Biochemist: The target is a MerR family transcriptional regulator from Clostridia: MTIDEASECYRIPLDVLREYEKWGLCGAVKKVMGKWNYDDSDLEKLSLIMTLHDIGFDSDEIESYMKLTMEGSHTDEERLSMLNKKRRAALDEIHFKERQLERLDDLRYRIRKEME

The starting nanobody is: QVQLVESGGGLVQAGGSLRLSCAASGNLGIFSILGWYRQTPGSQRELVATIIAFDGDWAGNTNYVDSVKGRFTISGDNAKNTVYLQMSSLKPEDTAVYYCNLLSLNLKIFGFDDYWGQGTQVTVSS

Predicted starting complex, target first:
């Protein structure tokens, strides 16, 4: 199975699959996937692990989230709480970066005004 | 750290059956692939069968190379943390050293740790 075929079949974006290759993870999975059929459930779970890592979950958080996922829908509120915590942290980082950009633009404006 | 111990090899007549065991010690992590490989002298190790585990549950998908489909069955026993290869209708060409391999997702480095057993000899006589 090619990387493009895997992307379409399992609904994993190409740039995510390239990240998997960078970490050597795709190499092990590609060796097995390239010769073998895996059902969508196995690939969905693996894709979820990759997504959690990409959005900033650490190893313990990924293990906890995946165990809750495999227990079923009665853990929805717990998993949502974990995601909301990460969402709040991401929003705080965005706000911090916006403030940095404002300071940069102030400095750029001062220089451009002097050039006039 | 994971260690793998194969057992169950031996001499068997063509048409016979044999069950190989791969006992794992240690933490398998949230995602693992266990593969049985075989090797004859002068050749590279060849994949025979695989089974997937999530959180130590060996209920994941199984796959086989064409030459063993319908004859070999891979399965796991979660309580013993052991994976079996049930080999039936054995042929002389199945003669090889059989190895178990574990690929365990290591979330700390976000990569796979690769473990091998020492191997067990299977000899099928005509």
């Amino acid at each position: 199975m090619t990387i493009d075929e895997a992307s379409e079949c399992y609904r994993i974006p190409l740039d995510v699959l390239r990240e998997y290759e960078k970490w050597g993870l795709c190499g092990a999975v590609k060796k097995v996937m390239g010769k073998w059929n895996y059902d969508d459930s196995d690939l969905e779970k693996l894709s979820l692990i990759m997504t959690l890592h990409d959005i900033g979950f650490d190893s313990d958080e990924i293990e906890s989230y995946m165990k809750l996922t495999m227990e079923g829908s009665h853990t929805d509120e717990e998993r949502l709480s974990m995601l909301n915590k990460k969402r709040r942290a991401a929003l705080d980082e965005i706000h911090f970066k916006e403030r940095q950009l404002e300071r940069l633009d102030d400095l750029r404006y001062r220089i451009r005004k002097e050039m006039e | 750290q994971v260690q793998l111990v194969e057992s169950g090899g031996g001499l068997v007549q063509a048409g016979g059956s044999l069950r190989l065991s791969c006992a794992a010690s240690g933490n398998l992590g949230i995602f693992s692939i266990l593969g049985w490989y075989r090797q004859t002298p002068g050749s590279q190790r060849e994949l025979v069968a695989t089974i997937i585990a999530f959180d130590g549950d060996w209920a994941g998908n199984t796959n086989y190379v064409d030459s063993v489909k319908g004859r070999f069955t891979i399965s796991g026993d979660n309580a013993k943390n052991t994976v079996y290869l049930q080999m039936s209708s054995l042929k002389p060409e199945d003669t090889a050293v059989y190895y178990c391999n574990l690929l365990s997702l290591n979330l700390k480095i976000f990569g796979f740790d690769d473990y091998w057993g020492q191997g067990t000899q299977v000899t099928v006589s005509s």

Structural biologist: All the structures and outcomes here come from computation, not measurement.

Biochemist: Numbering each chain sequentially, what does Ile33Val + Ile52Thr + Leu107Phe do to the nanobody?

Structural biologist: It ranks lower than the starting design, our template. There, binder Ile33 in CDR1 touches target Val32, Ile52 in CDR2 meets target Tyr38 and Asp42, and Leu107 in CDR3 lies against target Ser59, Ile62 and Glu63. The mutant has no reliable pose, so its contacts are unknown.

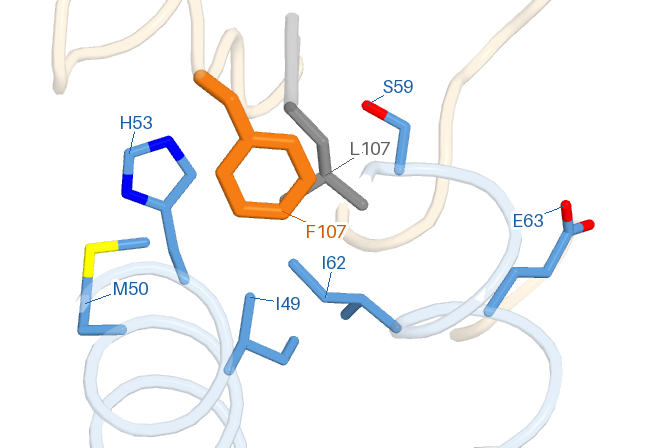
Leu107Phe near target Ser59, Ile62 and Glu63, with the old side chain gray, the new one orange and target residues blue. Here and below, any dashes link polar atoms that lie close in one sampled model; the description keeps to bonds found in a majority of the models.

Biochemist: How about Phe31Leu + Ile52Asn + Phe54Val + Phe110Glu?

Structural biologist: It underperforms in silico and cannot be placed confidently. The template's Phe31 touches target Leu46, Phe54 meets target Asp42, Lys45 and Met70, and Phe110 sits among target Trp23, Leu25, Ile49, Met50 and His53. That largely nonpolar patch probably suits glutamate poorly, though any of the mutations could contribute.

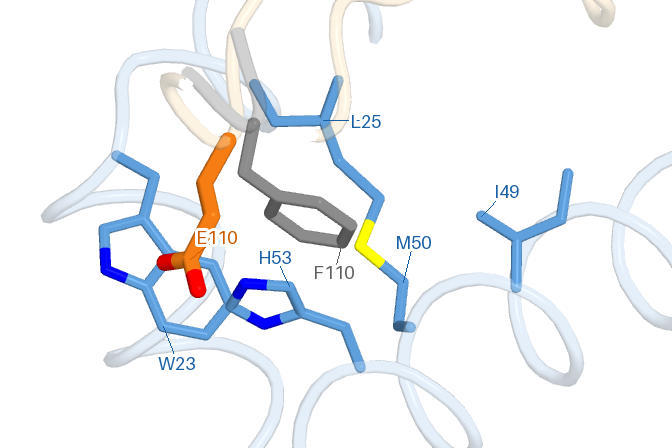
Phe110Glu, overlaid on the template's pose, near target Trp23, Ile49 and Met50.

Biochemist: And Ile33Val + Phe54Tyr + Leu107Ser?

Structural biologist: This mutant ranks far lower, without a dependable pose. Serine may be too small and polar to replace leucine against target Ile62, but its effect isn't isolated.

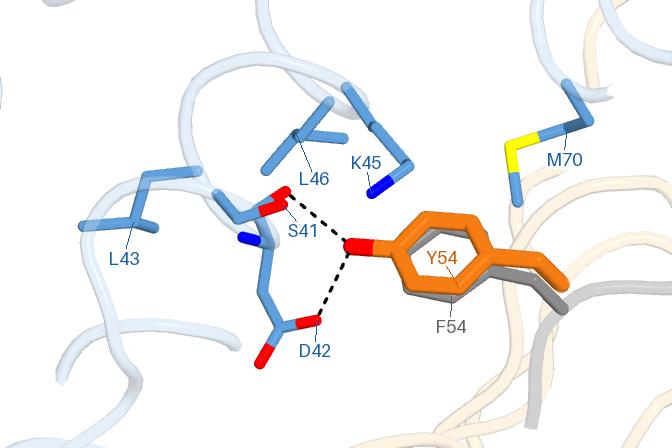
Phe54Tyr beside target Asp42, Lys45 and Met70.

Biochemist: What about Phe54Asp + Leu107Tyr + Lys108Leu?

Structural biologist: It underperforms heavily in silico, and its placement is uncertain. Binder Lys108 only grazes target Ser59, so there is little contact to lose. Aspartate at 54, however, removes a ring and could repel target Asp42.

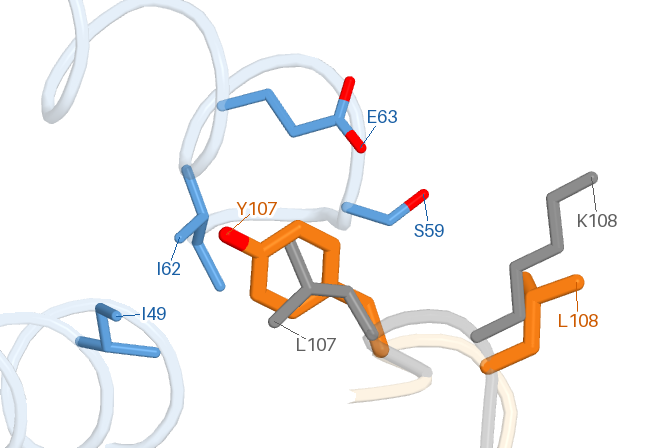
Leu107Tyr + Lys108Leu, overlaid on the template's pose, near target Ser59, Ile62 and Glu63.

Biochemist: What happens with Ile33Leu + Leu107His + Phe110Ser?

Structural biologist: It ranks much lower, and no convincing pose emerges. Two hydrophobic CDR3 side chains become more polar, which plausibly costs packing against the target helices carrying Ile49 and Ile62.

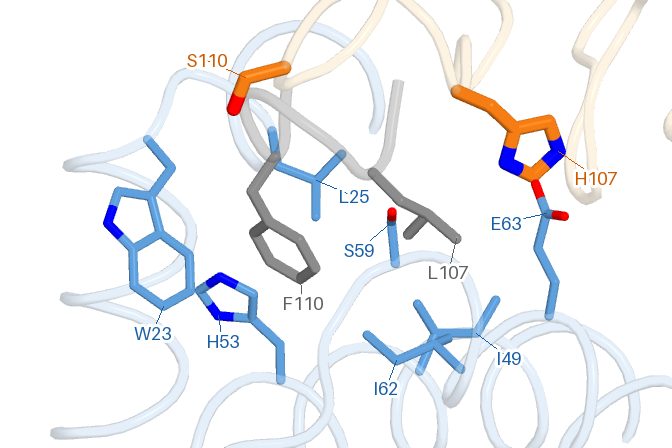
Leu107His + Phe110Ser, overlaid on the template's pose, near target Trp23, Ile49 and Ile62.

Biochemist: And Phe31Lys + Leu107Gly + Phe110Tyr + Phe112Met?

Structural biologist: It also ranks far lower, with no trustworthy pose. The template's Phe112 covers target Leu25, Ala28 and Val29, and methionine keeps that position nonpolar. Likelier liabilities are lysine's charge beside target Leu46 and the missing side chain at 107.

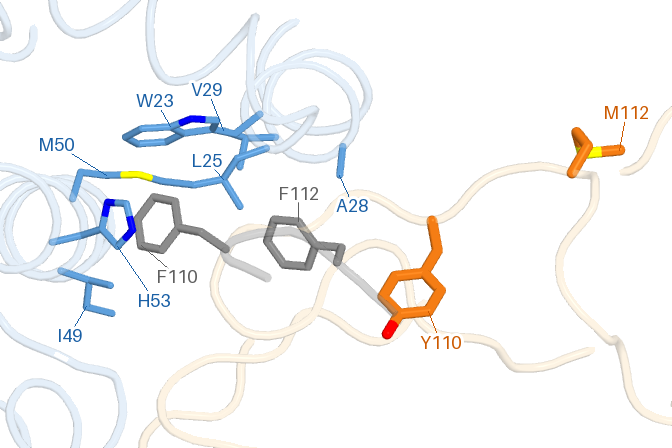
Phe110Tyr + Phe112Met, overlaid on the template's pose, near target Leu25, Ala28 and Met50.

Biochemist: How does Ile30Asn + Phe54Asp + Lys108His + Phe110Ile fare?

Structural biologist: In silico, it underperforms by a wide margin. Binder Ile30 normally rests on target Met66 and Met70, and Phe54 shares Met70. Polar replacements would presumably suit those methionines poorly, but the pose is too uncertain to tell.

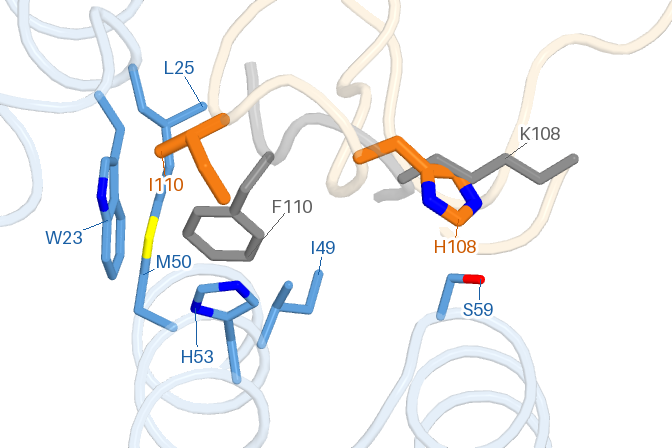
Lys108His + Phe110Ile, overlaid on the template's pose, near target Met50, His53 and Ser59.

Biochemist: What about Leu34Met + Asp55Phe?

Structural biologist: It ranks higher and becomes the template. Binder Asp55 touches only target Lys67, whereas phenylalanine spreads across Glu63, Met66, Lys67 and Met70. A ring can cover both methionines and the carbon stretches of the charged side chains. Position 34 makes no consistent contact either way, so Phe55 is the likelier cause, though the mutations arrive together.

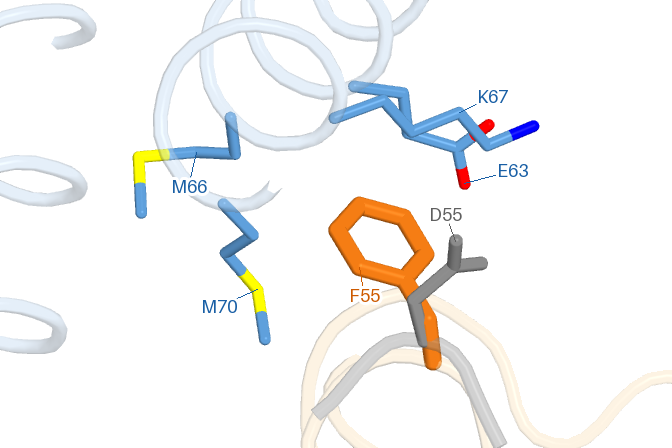
Asp55Phe beside target Glu63, Met66, Lys67 and Met70.

Biochemist: And Thr50Val + Phe112Leu?

Structural biologist: It ranks about level, so the template stays. Binder Thr50 only brushes target Trp36, while valine meets Val32 and Met33. Leucine at 112 keeps target Leu25 and adds Ala28. These extra nonpolar contacts bring no evident net benefit.

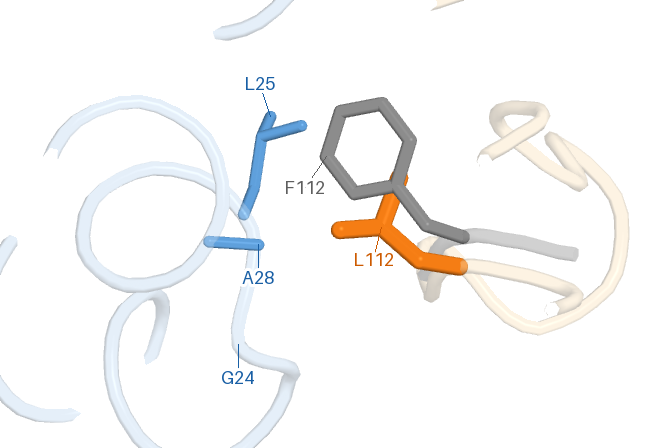
Phe112Leu beside target Gly24, Leu25 and Ala28.

Biochemist: What does Phe54Tyr + Phe55Tyr + Phe112Trp do?

Structural biologist: It underperforms in silico. Each new side chain gains a hydrogen bond to the target: Tyr54 to Asp42, Tyr55 to the Glu63 backbone and Trp112 to the Gly24 backbone. Most packing persists, although position 54 loses target Leu46, so the contacts don't readily explain the decline.

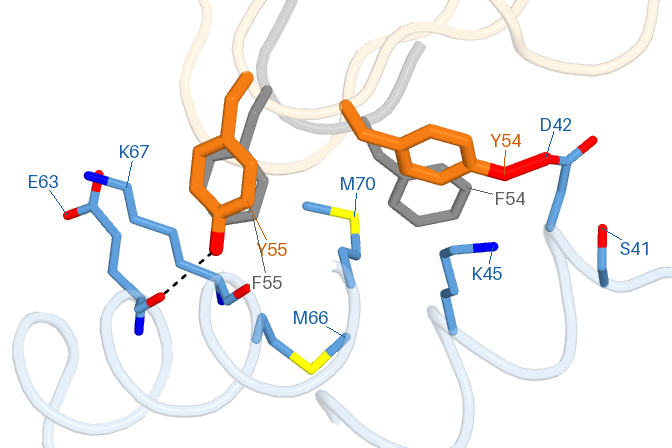
Phe54Tyr + Phe55Tyr near target Asp42, Glu63 and Met70.

Biochemist: How about Leu103Phe + Phe110Asp?

Structural biologist: That pair ranks lower, and the pose moves. Position 103, previously without a stable contact, reaches target Ala28, Lys31 and Val32. But where Phe110 nestles among target Trp23, Ile49, Met50 and His53, aspartate only skims the surface. Losing that hydrophobic packing probably outweighs the gain.

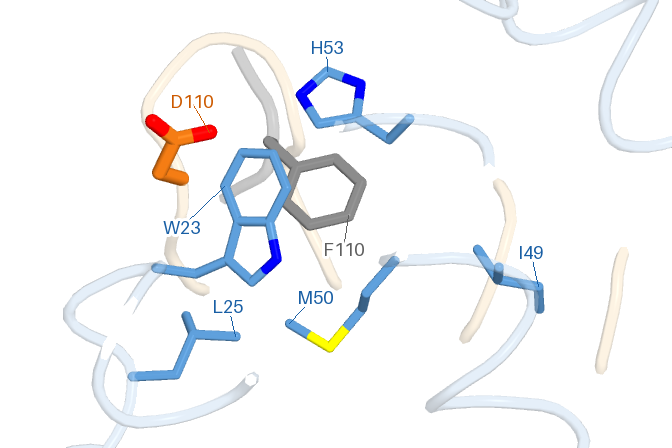
Phe110Asp near target Trp23, Ile49, Met50 and His53.

Biochemist: And Ile52Arg + Phe54Arg?

Structural biologist: It ranks far lower, with no credible placement. Both template residues touch target Asp42, so positive charge might look attractive. Yet Phe54 also meets target Leu46 and Met70, and two long, charged side chains may be hard to bury there.

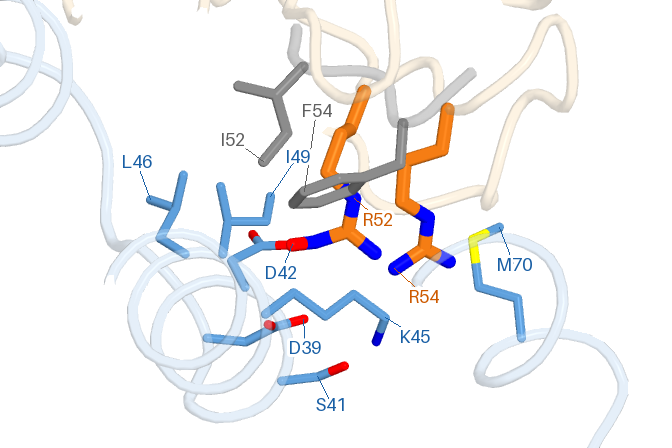
Ile52Arg + Phe54Arg near target Asp42, Lys45 and Leu46.

Biochemist: What happens with Thr50Val + Ile109Thr + Phe110Met?

Structural biologist: It outperforms the template in silico and replaces it. Val50 trades a glancing touch on target Trp36 for packing against Val32. Met110, flexible and nonpolar, keeps target Trp23, Met50 and His53 but loses Ile49. Position 109 has no lasting contact before or after. The contacts don't single out a cause.

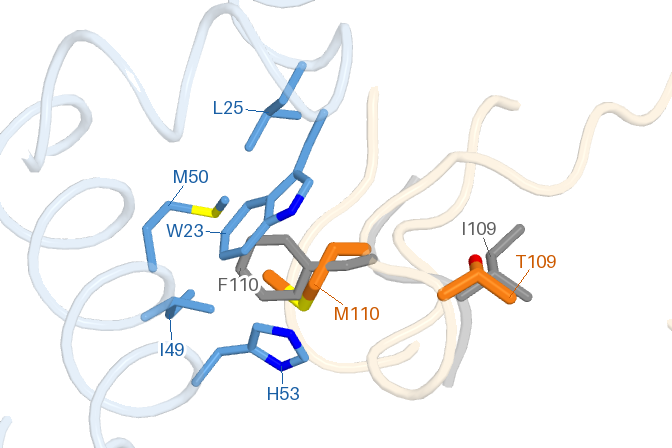
Ile109Thr + Phe110Met with target Trp23, Met50 and His53.

Biochemist: And Phe55Asn + Lys108Arg?

Structural biologist: The mutant ranks lower and sits differently. Asn55 keeps only target Lys67, giving up Glu63, Met66 and Met70, while Arg108 grazes target Ser59 just as lysine does. That points to the lost ring.

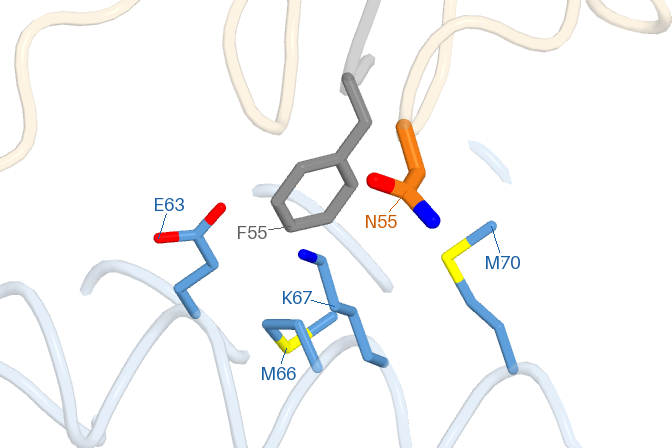
Phe55Asn near target Met66, Lys67 and Met70.

Biochemist: How does Ala53Ser + Phe54Tyr + Gly111Arg + Phe112Leu fare?

Structural biologist: It ranks higher, making it the new template. Tyr54 hydrogen-bonds to target Asp42 and retains Lys45 and Met70, though not Leu46. Leu112 keeps the contacts with target Leu25 and Ala28, and positions 53 and 111 still make no steady contact. Framework Asn61 swaps a hydrogen bond from target Asp40 to Asp39. Since Tyr54 also appears in lower-ranking mutants and Leu112 in a level one, the benefit may depend on the combination.

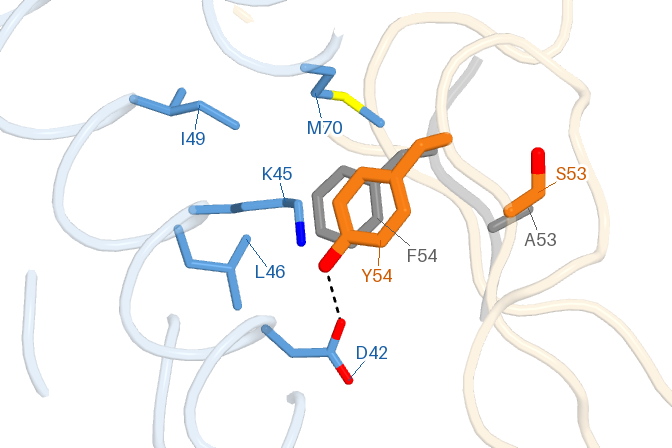
Ala53Ser + Phe54Tyr with target Asp42, Lys45 and Met70.

Biochemist: What about Phe55Arg + Leu112Ser?

Structural biologist: It underperforms sharply in silico, and the binder shifts. Arg55 holds only target Lys67, and Ser112 leaves target Leu25 and Ala28, merely brushing Trp23. Binder Ile33 also loses target Val32 and Met33. Removing two hydrophobic anchors probably unsettles the wider interface.

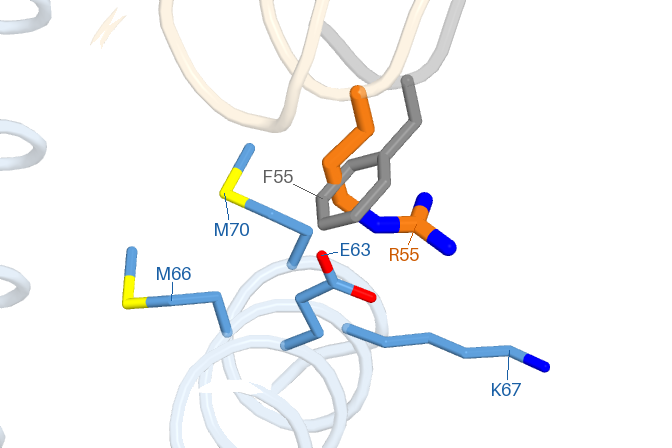
Phe55Arg near target Glu63, Met66, Lys67 and Met70.

Biochemist: Which design ranks highest overall?

Structural biologist: The one carrying Leu34Met + Thr50Val + Ala53Ser + Phe54Tyr + Asp55Phe + Ile109Thr + Phe110Met + Gly111Arg + Phe112Leu. It ranks far higher than the start, with moderate confidence in its predicted interface.

Its sequence is: QVQLVESGGGLVQAGGSLRLSCAASGNLGIFSIMGWYRQTPGSQRELVAVIISYFGDWAGNTNYVDSVKGRFTISGDNAKNTVYLQMSSLKPEDTAVYYCNLLSLNLKTMRLDDYWGQGTQVTVSS

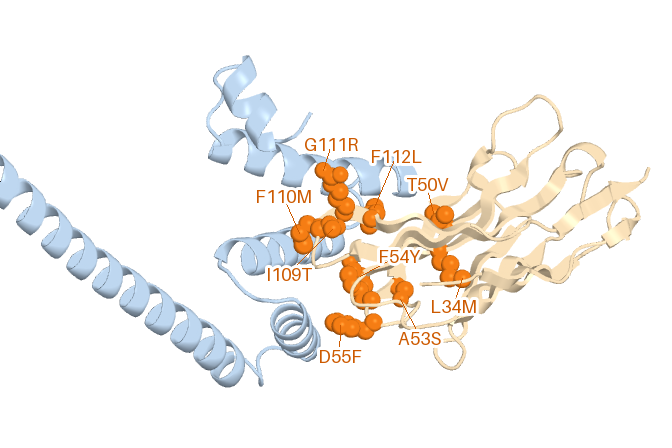
The final complex, with the target pale blue, the binder pale orange and side chains that differ from the start as orange spheres.

Biochemist: So what does this target want from a binder?

Structural biologist: The predictions favor hydrophobic coverage of its helices. In CDR2, that means phenylalanine at 55 over target Met66 and Met70, an aromatic ring at 54, and valine at 50 against target Val32. In CDR3, it means leucine at 107 against target Ile62, methionine or phenylalanine at 110 by target Met50 and His53, and leucine or phenylalanine at 112 on target Leu25. The binder's Ile30, Phe31 and Ile33 extend the nonpolar surface, while its Tyr54 and Asn61 hydrogen-bond to target aspartates.

They disfavor charged or small polar residues at 54, 55, 107, 110 and 112, although that evidence comes from combined mutations. Extra hydrogen bonds alone don't ensure a higher rank.